Mutating a nanobody against ribosomal protein bL21

Our starting design was a nanobody of 126 residues, modelled against the large ribosomal subunit protein bL21 from an unclassified Candidatus Omnitrophota organism.

Target sequence: MSGYAIVEAGGRQWRVEPGTQLRVNRLDAAVGSRHVIDRVLLAGDGTTVQVGQPYLPGAKVLCEVLEQTKGPKVITYKFRRRENYRKTVGHRQQLTKLLVKDIQI

Starting nanobody: QVQLQESGGGLVMTGGSLRLSCAVSGRIDSDLFVAWFRQAPGKEREFVSGMLWSGPPTYSADSVKDRFTISRDKTKNTVYLQMNSLKPEDTAVYYCAAVRRVNNRVNLPESGFDYWGQGTQVTVSS

The two are predicted to dock like this:
């Protein structure tokens, strides 16, 4: 039976099921290690749904750390017409990719 | 008790949009779960989307999850169903329903809901 959950991770909400991959702000965790998301707002299996206030007590989403990566380069372009000024400022957010393995209610 | 009244149904072309409204009155509290169901001709009434009155998150059937959005406006005591990218398969009578959550749980089959509106017809033409 397939089901999904809505979780809060990295300051946003995610719809997850086993196999979902998430990119969250860098976690201090080794690739291949286990990570648990315990801020579960809702979980449903098509015949019932559990909805927390705001979180379901004891609910967990089990993840595996897949990668420690960086997001797309964000470039800020500054230009001053009279000074012929051009500057590019680059930034890349450090991210952790998680694989959802299981949803435990 | 809780009373529900739907409005906003009608005829719309494939690919179009429609917003349904459900006016909610009576005893409204944070445990009230309000949902939309639909019943196509010759089919069982099926769950579409639902949410607690207290606010997000929402839960939607897979068939509509990317196209339909449930929301509510506490100041107007109204629940909405925004239906986008409509298909002929979406043609049905749409019902607003409600039940109080018990132990954080709601049973999604129609038998799990205590309060029902009268229904509003949505017809999606080719």

Residues are numbered sequentially along each chain, not by an antibody scheme. Every structure and effect here came from comparing computed models, and nothing was measured.

The nanobody's CDR3 ran alongside the target's stretch from G46 to Q53, with binder N104, V106 and L108 making backbone hydrogen bonds to target V51, V49 and T47, respectively. In CDR2, binder P57 and Y59 covered a largely hydrophobic patch including target Y4, I6, L41 and L42. F33 of CDR1 rested on target V49, and framework residue D62 formed a salt bridge with target R15. Each round was built on the best design up to that point, which we'll call the reference.

Round 1. We began with Y to F at position 59. The tyrosine lay against target Y4, L42, G44 and V49 and hydrogen-bonded to the backbone of G46. With this mutation, predicted affinity slipped. The variant could not be placed reliably on the target. Phenylalanine lacks the hydroxyl, so it probably gave up the bond to G46 with nothing to replace it.

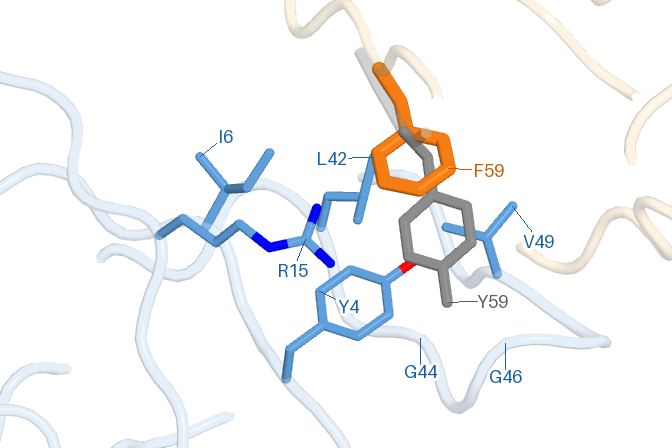
Y to F at position 59, with the old side chain in gray, the new one in orange, and target residues including Y4, L42 and G46 in blue. Here and below, any dashes link polar atoms that lie close in one sampled model; a bond that most other predictions lack is treated as absent in the text.

Round 2. Next came P to N at position 57 and R to Y at position 105. The proline sat on target I6, L41 and L42, and the arginine leaned on Q50. In our computational screen, the pair was predicted to weaken binding. No dependable bound structure emerged. A small polar amide may suit that hydrophobic patch poorly, though either mutation could have been responsible.

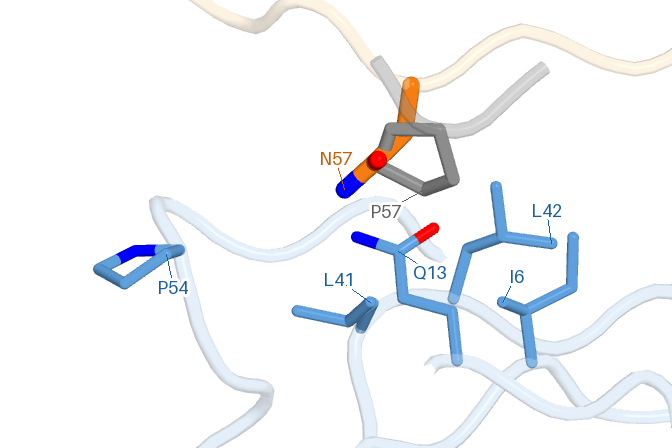
P to N at position 57, near target I6, L41 and L42.

Round 3. Y to G at position 59 removed the side chain that reached target Y4, L42, G44, G46 and V49. This variant was thought to be far less able to bind. Its position on the target was uncertain. Glycine probably left a gap and loosened the loop, with no side chain to make alternative contacts.

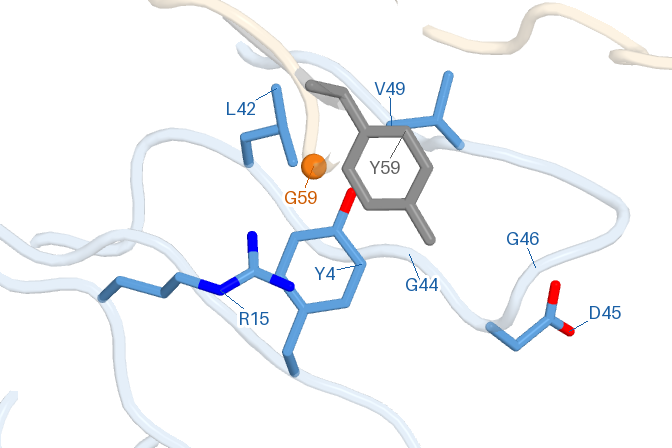
Y to G at position 59, among target Y4, L42, G44, G46 and V49.

Round 4. We paired P to Y at position 57 with N to H at position 104. The proline covered target I6, L41 and L42, while the asparagine touched L56 and bonded backbone to backbone with V51. For this binder, the pair was predicted to be about neutral, so the reference stayed. The tyrosine kept the hydrophobic contacts and hydrogen-bonded to target Q13. The histidine kept the old contacts, added a bond to V51's backbone and reached target Q53 and P57. Elsewhere, binder T58 bonded to target Y4, and binder K65 formed a salt bridge with target E17. The contacts don't explain why these additions brought no gain.

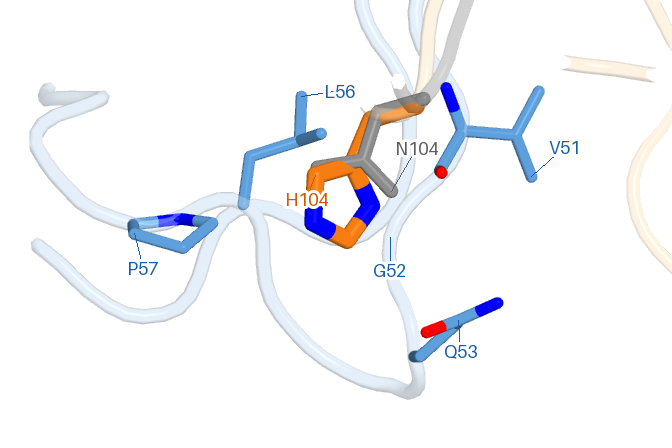
N to H at position 104, beside target V51, Q53 and L56.

Round 5. Then we tried L to Q at position 108. The leucine nestled against target G46, T47, T48 and V49, sharing a backbone hydrogen bond with T47. If this mutation were made, binding would be expected to suffer badly. The model gave no trustworthy arrangement. Glutamine can make the same backbone bond, so the likely loss was leucine's snug, nonpolar fit.

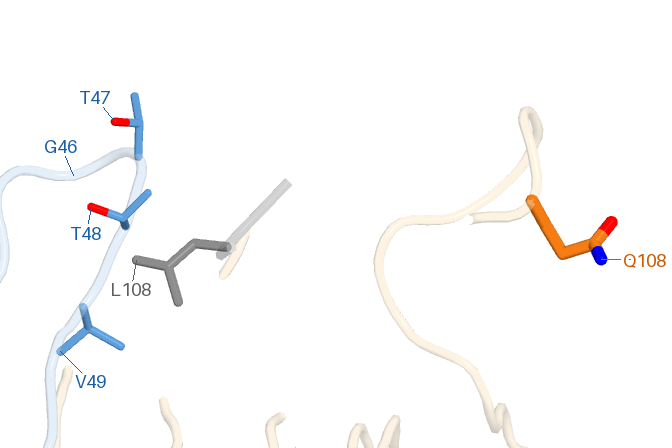
L to Q at position 108, laid onto the reference's pose beside target G46 to V49.

Round 6. Here we had D to G at position 31 and L to R at position 108. The aspartate only grazed target Q53, while the leucine lay along G46 to V49. Against the reference, predicted binding gave the reference a large advantage. The variant found no clear seat. A long, charged side chain seemed a poor substitute for leucine, although the glycine may have contributed.

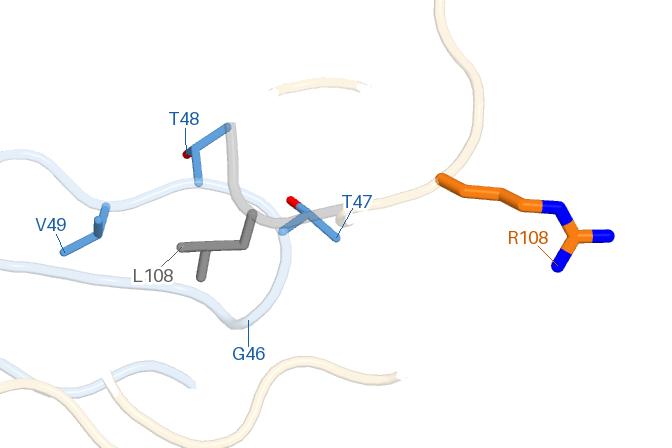
L to R at position 108, overlaid on the reference's pose with target G46 to V49.

Round 7. R to M at position 101 came with L to H at position 108. The arginine hydrogen-bonded to the backbone of target V51 and G52 and touched Q53, and the leucine covered G46 to V49. With both mutations, predicted affinity fell steeply. There was no reliable complex to inspect. Losing the leucine could have been enough, as in round 5, so this said little about methionine.

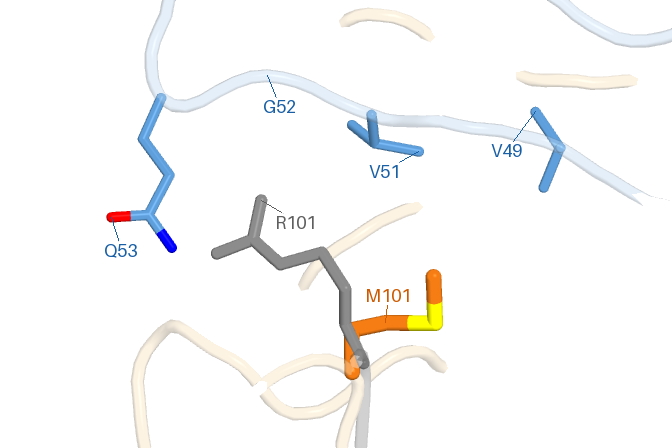
R to M at position 101, laid onto the reference's pose near target V51, G52 and Q53.

Round 8. We combined Y to R at position 59 with P to V at position 109. The tyrosine spanned target Y4, L42 and the neighboring G44 to V49 turn, while the proline just brushed T47. Our screen predicted much weaker binding. How the variant would sit was unresolved. Arginine may have been unwelcome so near the positively charged target R15, or replacing proline may have unsettled CDR3.

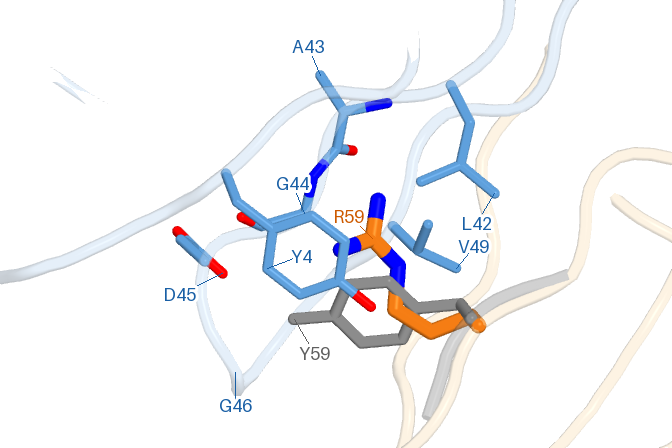
Y to R at position 59, overlaid on the reference's pose near target Y4, L42 and G46.

Round 9. This round had D to N at position 31 and Y to D at position 59. The old aspartate skimmed target Q53, and the tyrosine contacted Y4, L42, G44, G46 and V49. The variant was thought to be about as able to bind as the reference, and it was not kept. The asparagine still skimmed Q53. The new aspartate touched target Y4, bonded to it through the backbone and formed a salt bridge with R15. CDR2 appeared to shift: binder P56 moved onto target I6, L41 and L42, while binder P57 lost L42, S60 lost its bond to Y4, and K65 no longer leaned on R15. This alternative arrangement may have made up for the missing tyrosine.

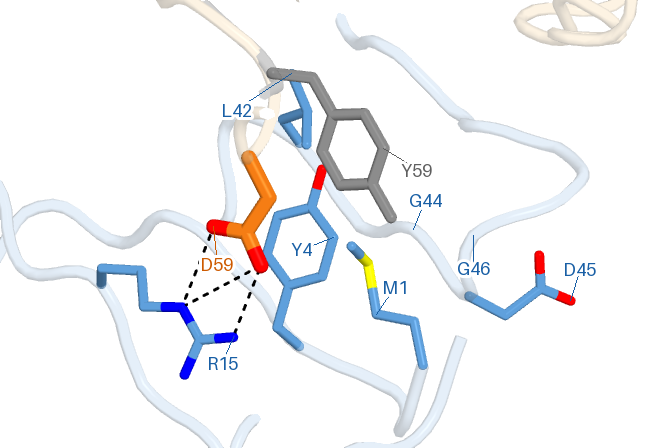
Y to D at position 59, with target Y4, R15 and L42.

Round 10. Next were R to K at position 101 and L to Y at position 108. The arginine reached target V51, G52 and Q53, and the leucine lay along G46 to V49. The pair was predicted to hinder binding severely. No convincing placement came out. Lysine preserved the charge, and tyrosine may have been too bulky for leucine's place, but their effects could not be separated.

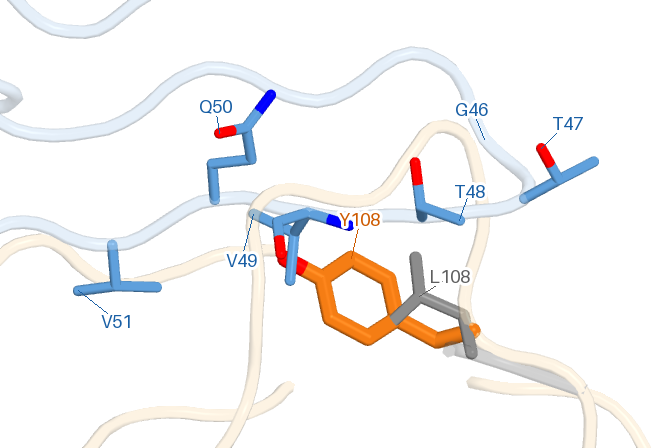
L to Y at position 108, laid onto the reference's pose alongside target G46 to V51.

Round 11. R to S at position 101 went with L to E at position 108, again replacing the residues that met target V51 to Q53 and G46 to V49. If both were made, binding would be expected to be heavily compromised. The bound geometry was uncertain. Burying glutamate's charge would probably be costly, and replacing leucine was the common thread in the setbacks involving this position.

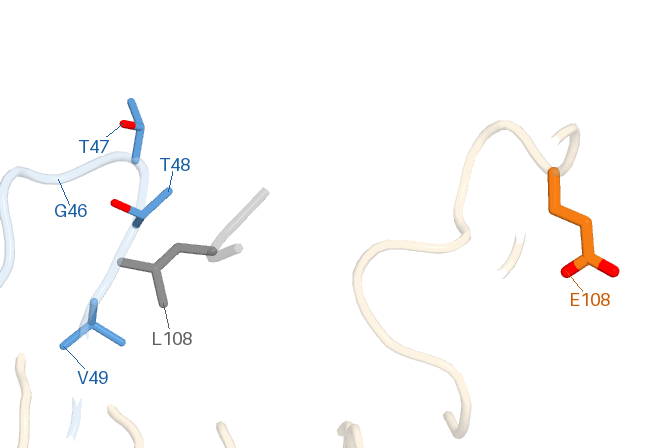
L to E at position 108, overlaid on the reference's pose next to target G46 to V49.

Round 12. We tried L to N at position 52 with V to I at position 106. The leucine rested on target V51, and the valine bonded backbone to backbone with V49. In predicted binding, the reference came out far ahead. The variant could not be positioned with confidence. Asparagine may have spoiled a hydrophobic contact, or isoleucine's extra carbon may have crowded the paired backbones.

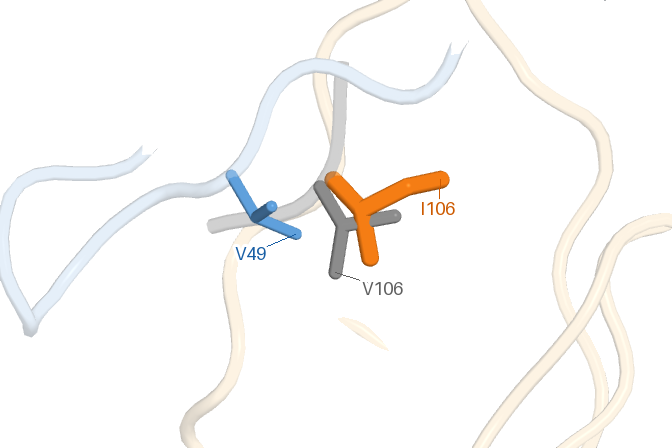
V to I at position 106, beside target V49.

Round 13. Then came G to S at position 55, a CDR2 residue with no consistent target contact. With this mutation, predicted affinity climbed, and the variant became the reference. The serine made only glancing contact with target V51 and G52, which hardly explained the gain. Serine is less flexible than glycine and may have steadied the loop.

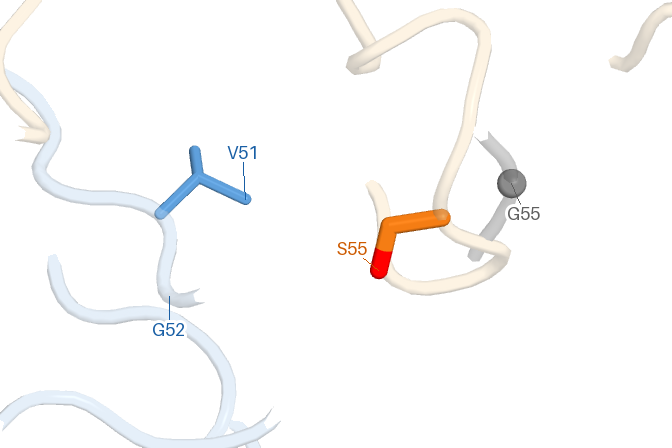
G to S at position 55, near target V51 and G52.

Round 14. N to G at position 103 changed a CDR3 residue that had no lasting contact with the target. Our screen predicted essentially unchanged binding, and the asparagine stayed. Glycine made no lasting contact either, suggesting that this side chain contributed little.

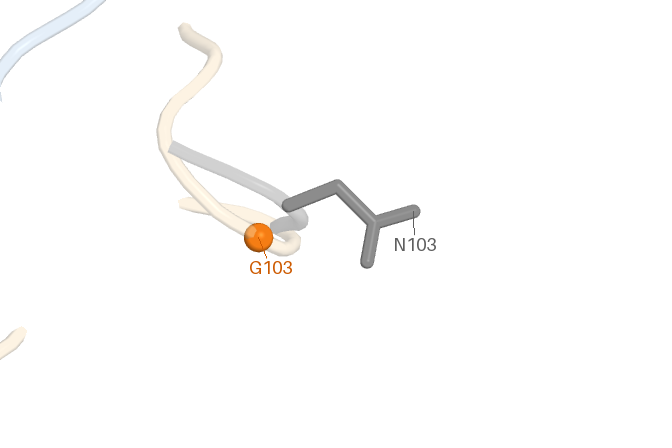
N to G at position 103, with no target residue close enough to draw.

Round 15. We tried P to I at position 57, where the proline sat on target I6, L41 and L42. This variant was thought to be less able to bind. Isoleucine touched the same residues, so the contacts did not explain the drop. Since tyrosine had been tolerated in round 4, a ring may fit this patch better than a branched chain.

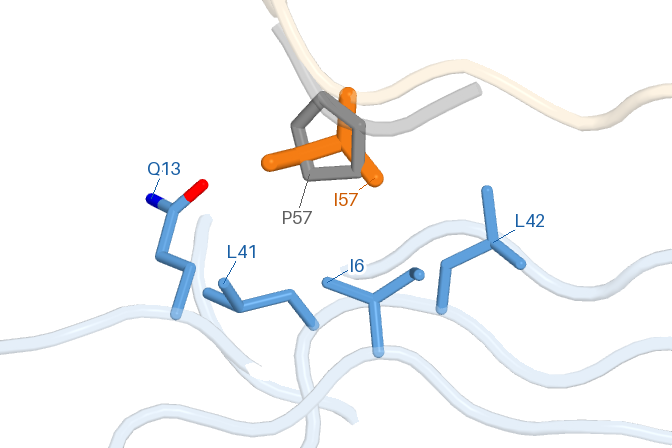
P to I at position 57, against target I6, L41 and L42.

Round 16. S to T at position 54 came with R to M at position 101. The serine had no regular target contact, and the arginine now bonded to the backbone of target V51 and touched Q53. The pair was predicted to help binding, and both joined S55 in the new reference. The threonine stayed clear of the target, while the methionine settled against V51. Binder L52 also reached target Q53, and binder N104 gained another bond to V51's backbone. Methionine may have freed that backbone for N104, though neither mutation could be credited alone. The result did point to position 108 as the likelier trouble in round 7.

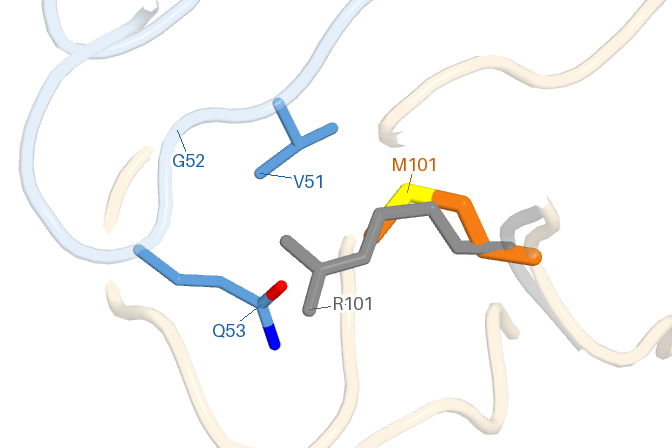
R to M at position 101, with target V51, G52 and Q53.

Round 17. We paired T to P at position 58 with V to L at position 106. The threonine lightly touched target Y4, I6 and L42, and the valine shared a backbone bond with V49. If both were made, binding would be expected to be badly compromised. Proline kept the light contacts, and leucine kept the bond while pressing against V49. Binder P56 reached target V51 and binder D62 paired with R15. However, binder F33 lost V49, and binder K65 lost its Y4 contact and its bond to R15, whose like charge now sat close by. Leucine may have displaced F33, or proline may have distorted the segment leading to K65.

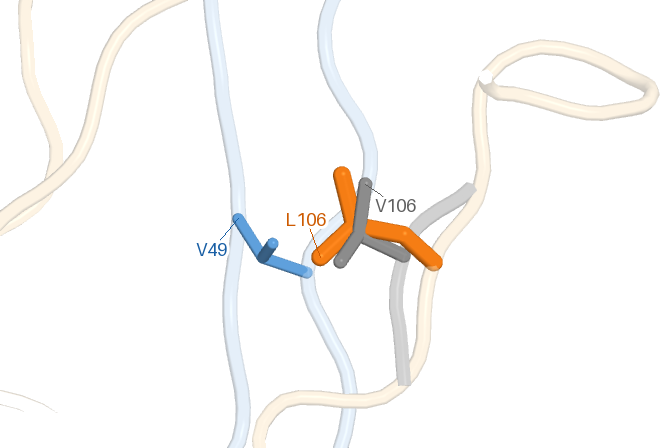
V to L at position 106, next to target V49.

Round 18. Here were P to Y at position 57 and M to Q at position 101. The proline covered target I6, L41 and L42, and the methionine lay against V51. Variant versus reference was roughly a tie in predicted binding, so the reference stood. Tyrosine held the patch and reached target Q13, and binder T58 again bonded to target Y4. Glutamine hydrogen-bonded to V51's backbone while binder N104 lost its extra bond there, suggesting that one bond had simply replaced another.

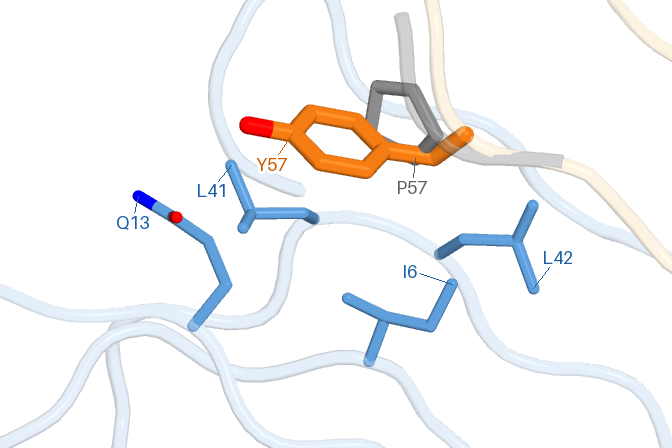
P to Y at position 57, among target I6, Q13, L41 and L42.

Round 19. F to M at position 33 replaced a ring that by now rested on both target V49 and V51. With this mutation, predicted affinity dropped sharply. Methionine only just reached V49, and binder K65 lost its contacts with target Y4, R15 and E17. The flat, rigid ring probably helped hold the whole nanobody in position.

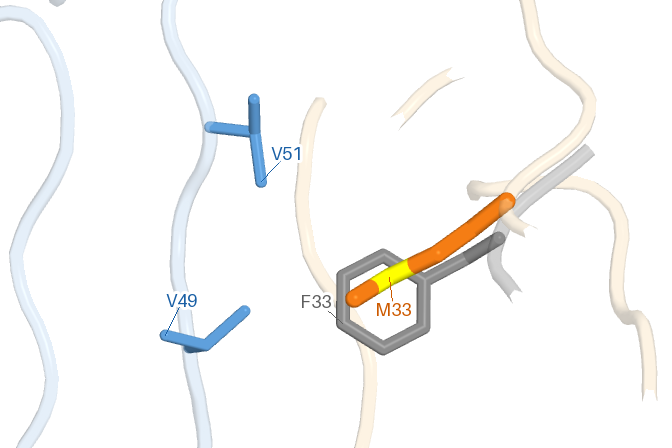
F to M at position 33, with target V49 and V51.

The best design overall came from round 16, carrying S to T at position 54, G to S at position 55 and R to M at position 101. It was predicted to bind far better than the start, although its modelled interface was only moderately certain.

Final nanobody: QVQLQESGGGLVMTGGSLRLSCAVSGRIDSDLFVAWFRQAPGKEREFVSGMLWTSPPTYSADSVKDRFTISRDKTKNTVYLQMNSLKPEDTAVYYCAAVRMVNNRVNLPESGFDYWGQGTQVTVSS

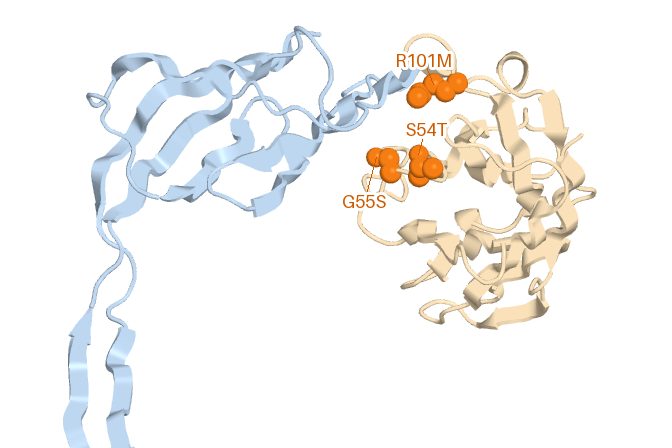
The final complex, with the target in pale blue, the binder in pale orange and the side chains that differ from the start as orange spheres.

So what did this target want? The predictions favored a CDR3 paired by its backbone with target T47, V49 and V51, with nonpolar side chains around it. Binder L108 and F33 had the clearest support, since even single replacements were very costly. Polar, charged and aromatic residues at 108 were all best avoided. L52 and V106 also seemed worth keeping, though they were changed only in pairs. Position 101 did not need a positive charge, as methionine and glutamine both served beside target V51.

In CDR2, the predictions favored serine over glycine at 55, and proline or tyrosine at 57 over target I6, L41 and L42, rather than isoleucine or perhaps asparagine. Position 59 did best with a side chain that found a polar partner: tyrosine with target G46, or aspartate with R15 in a shifted arrangement. Phenylalanine, glycine and probably arginine were disfavored there. At the edge, the favored design placed framework K65 by target E17 and D66 by target R15, matching opposite charges.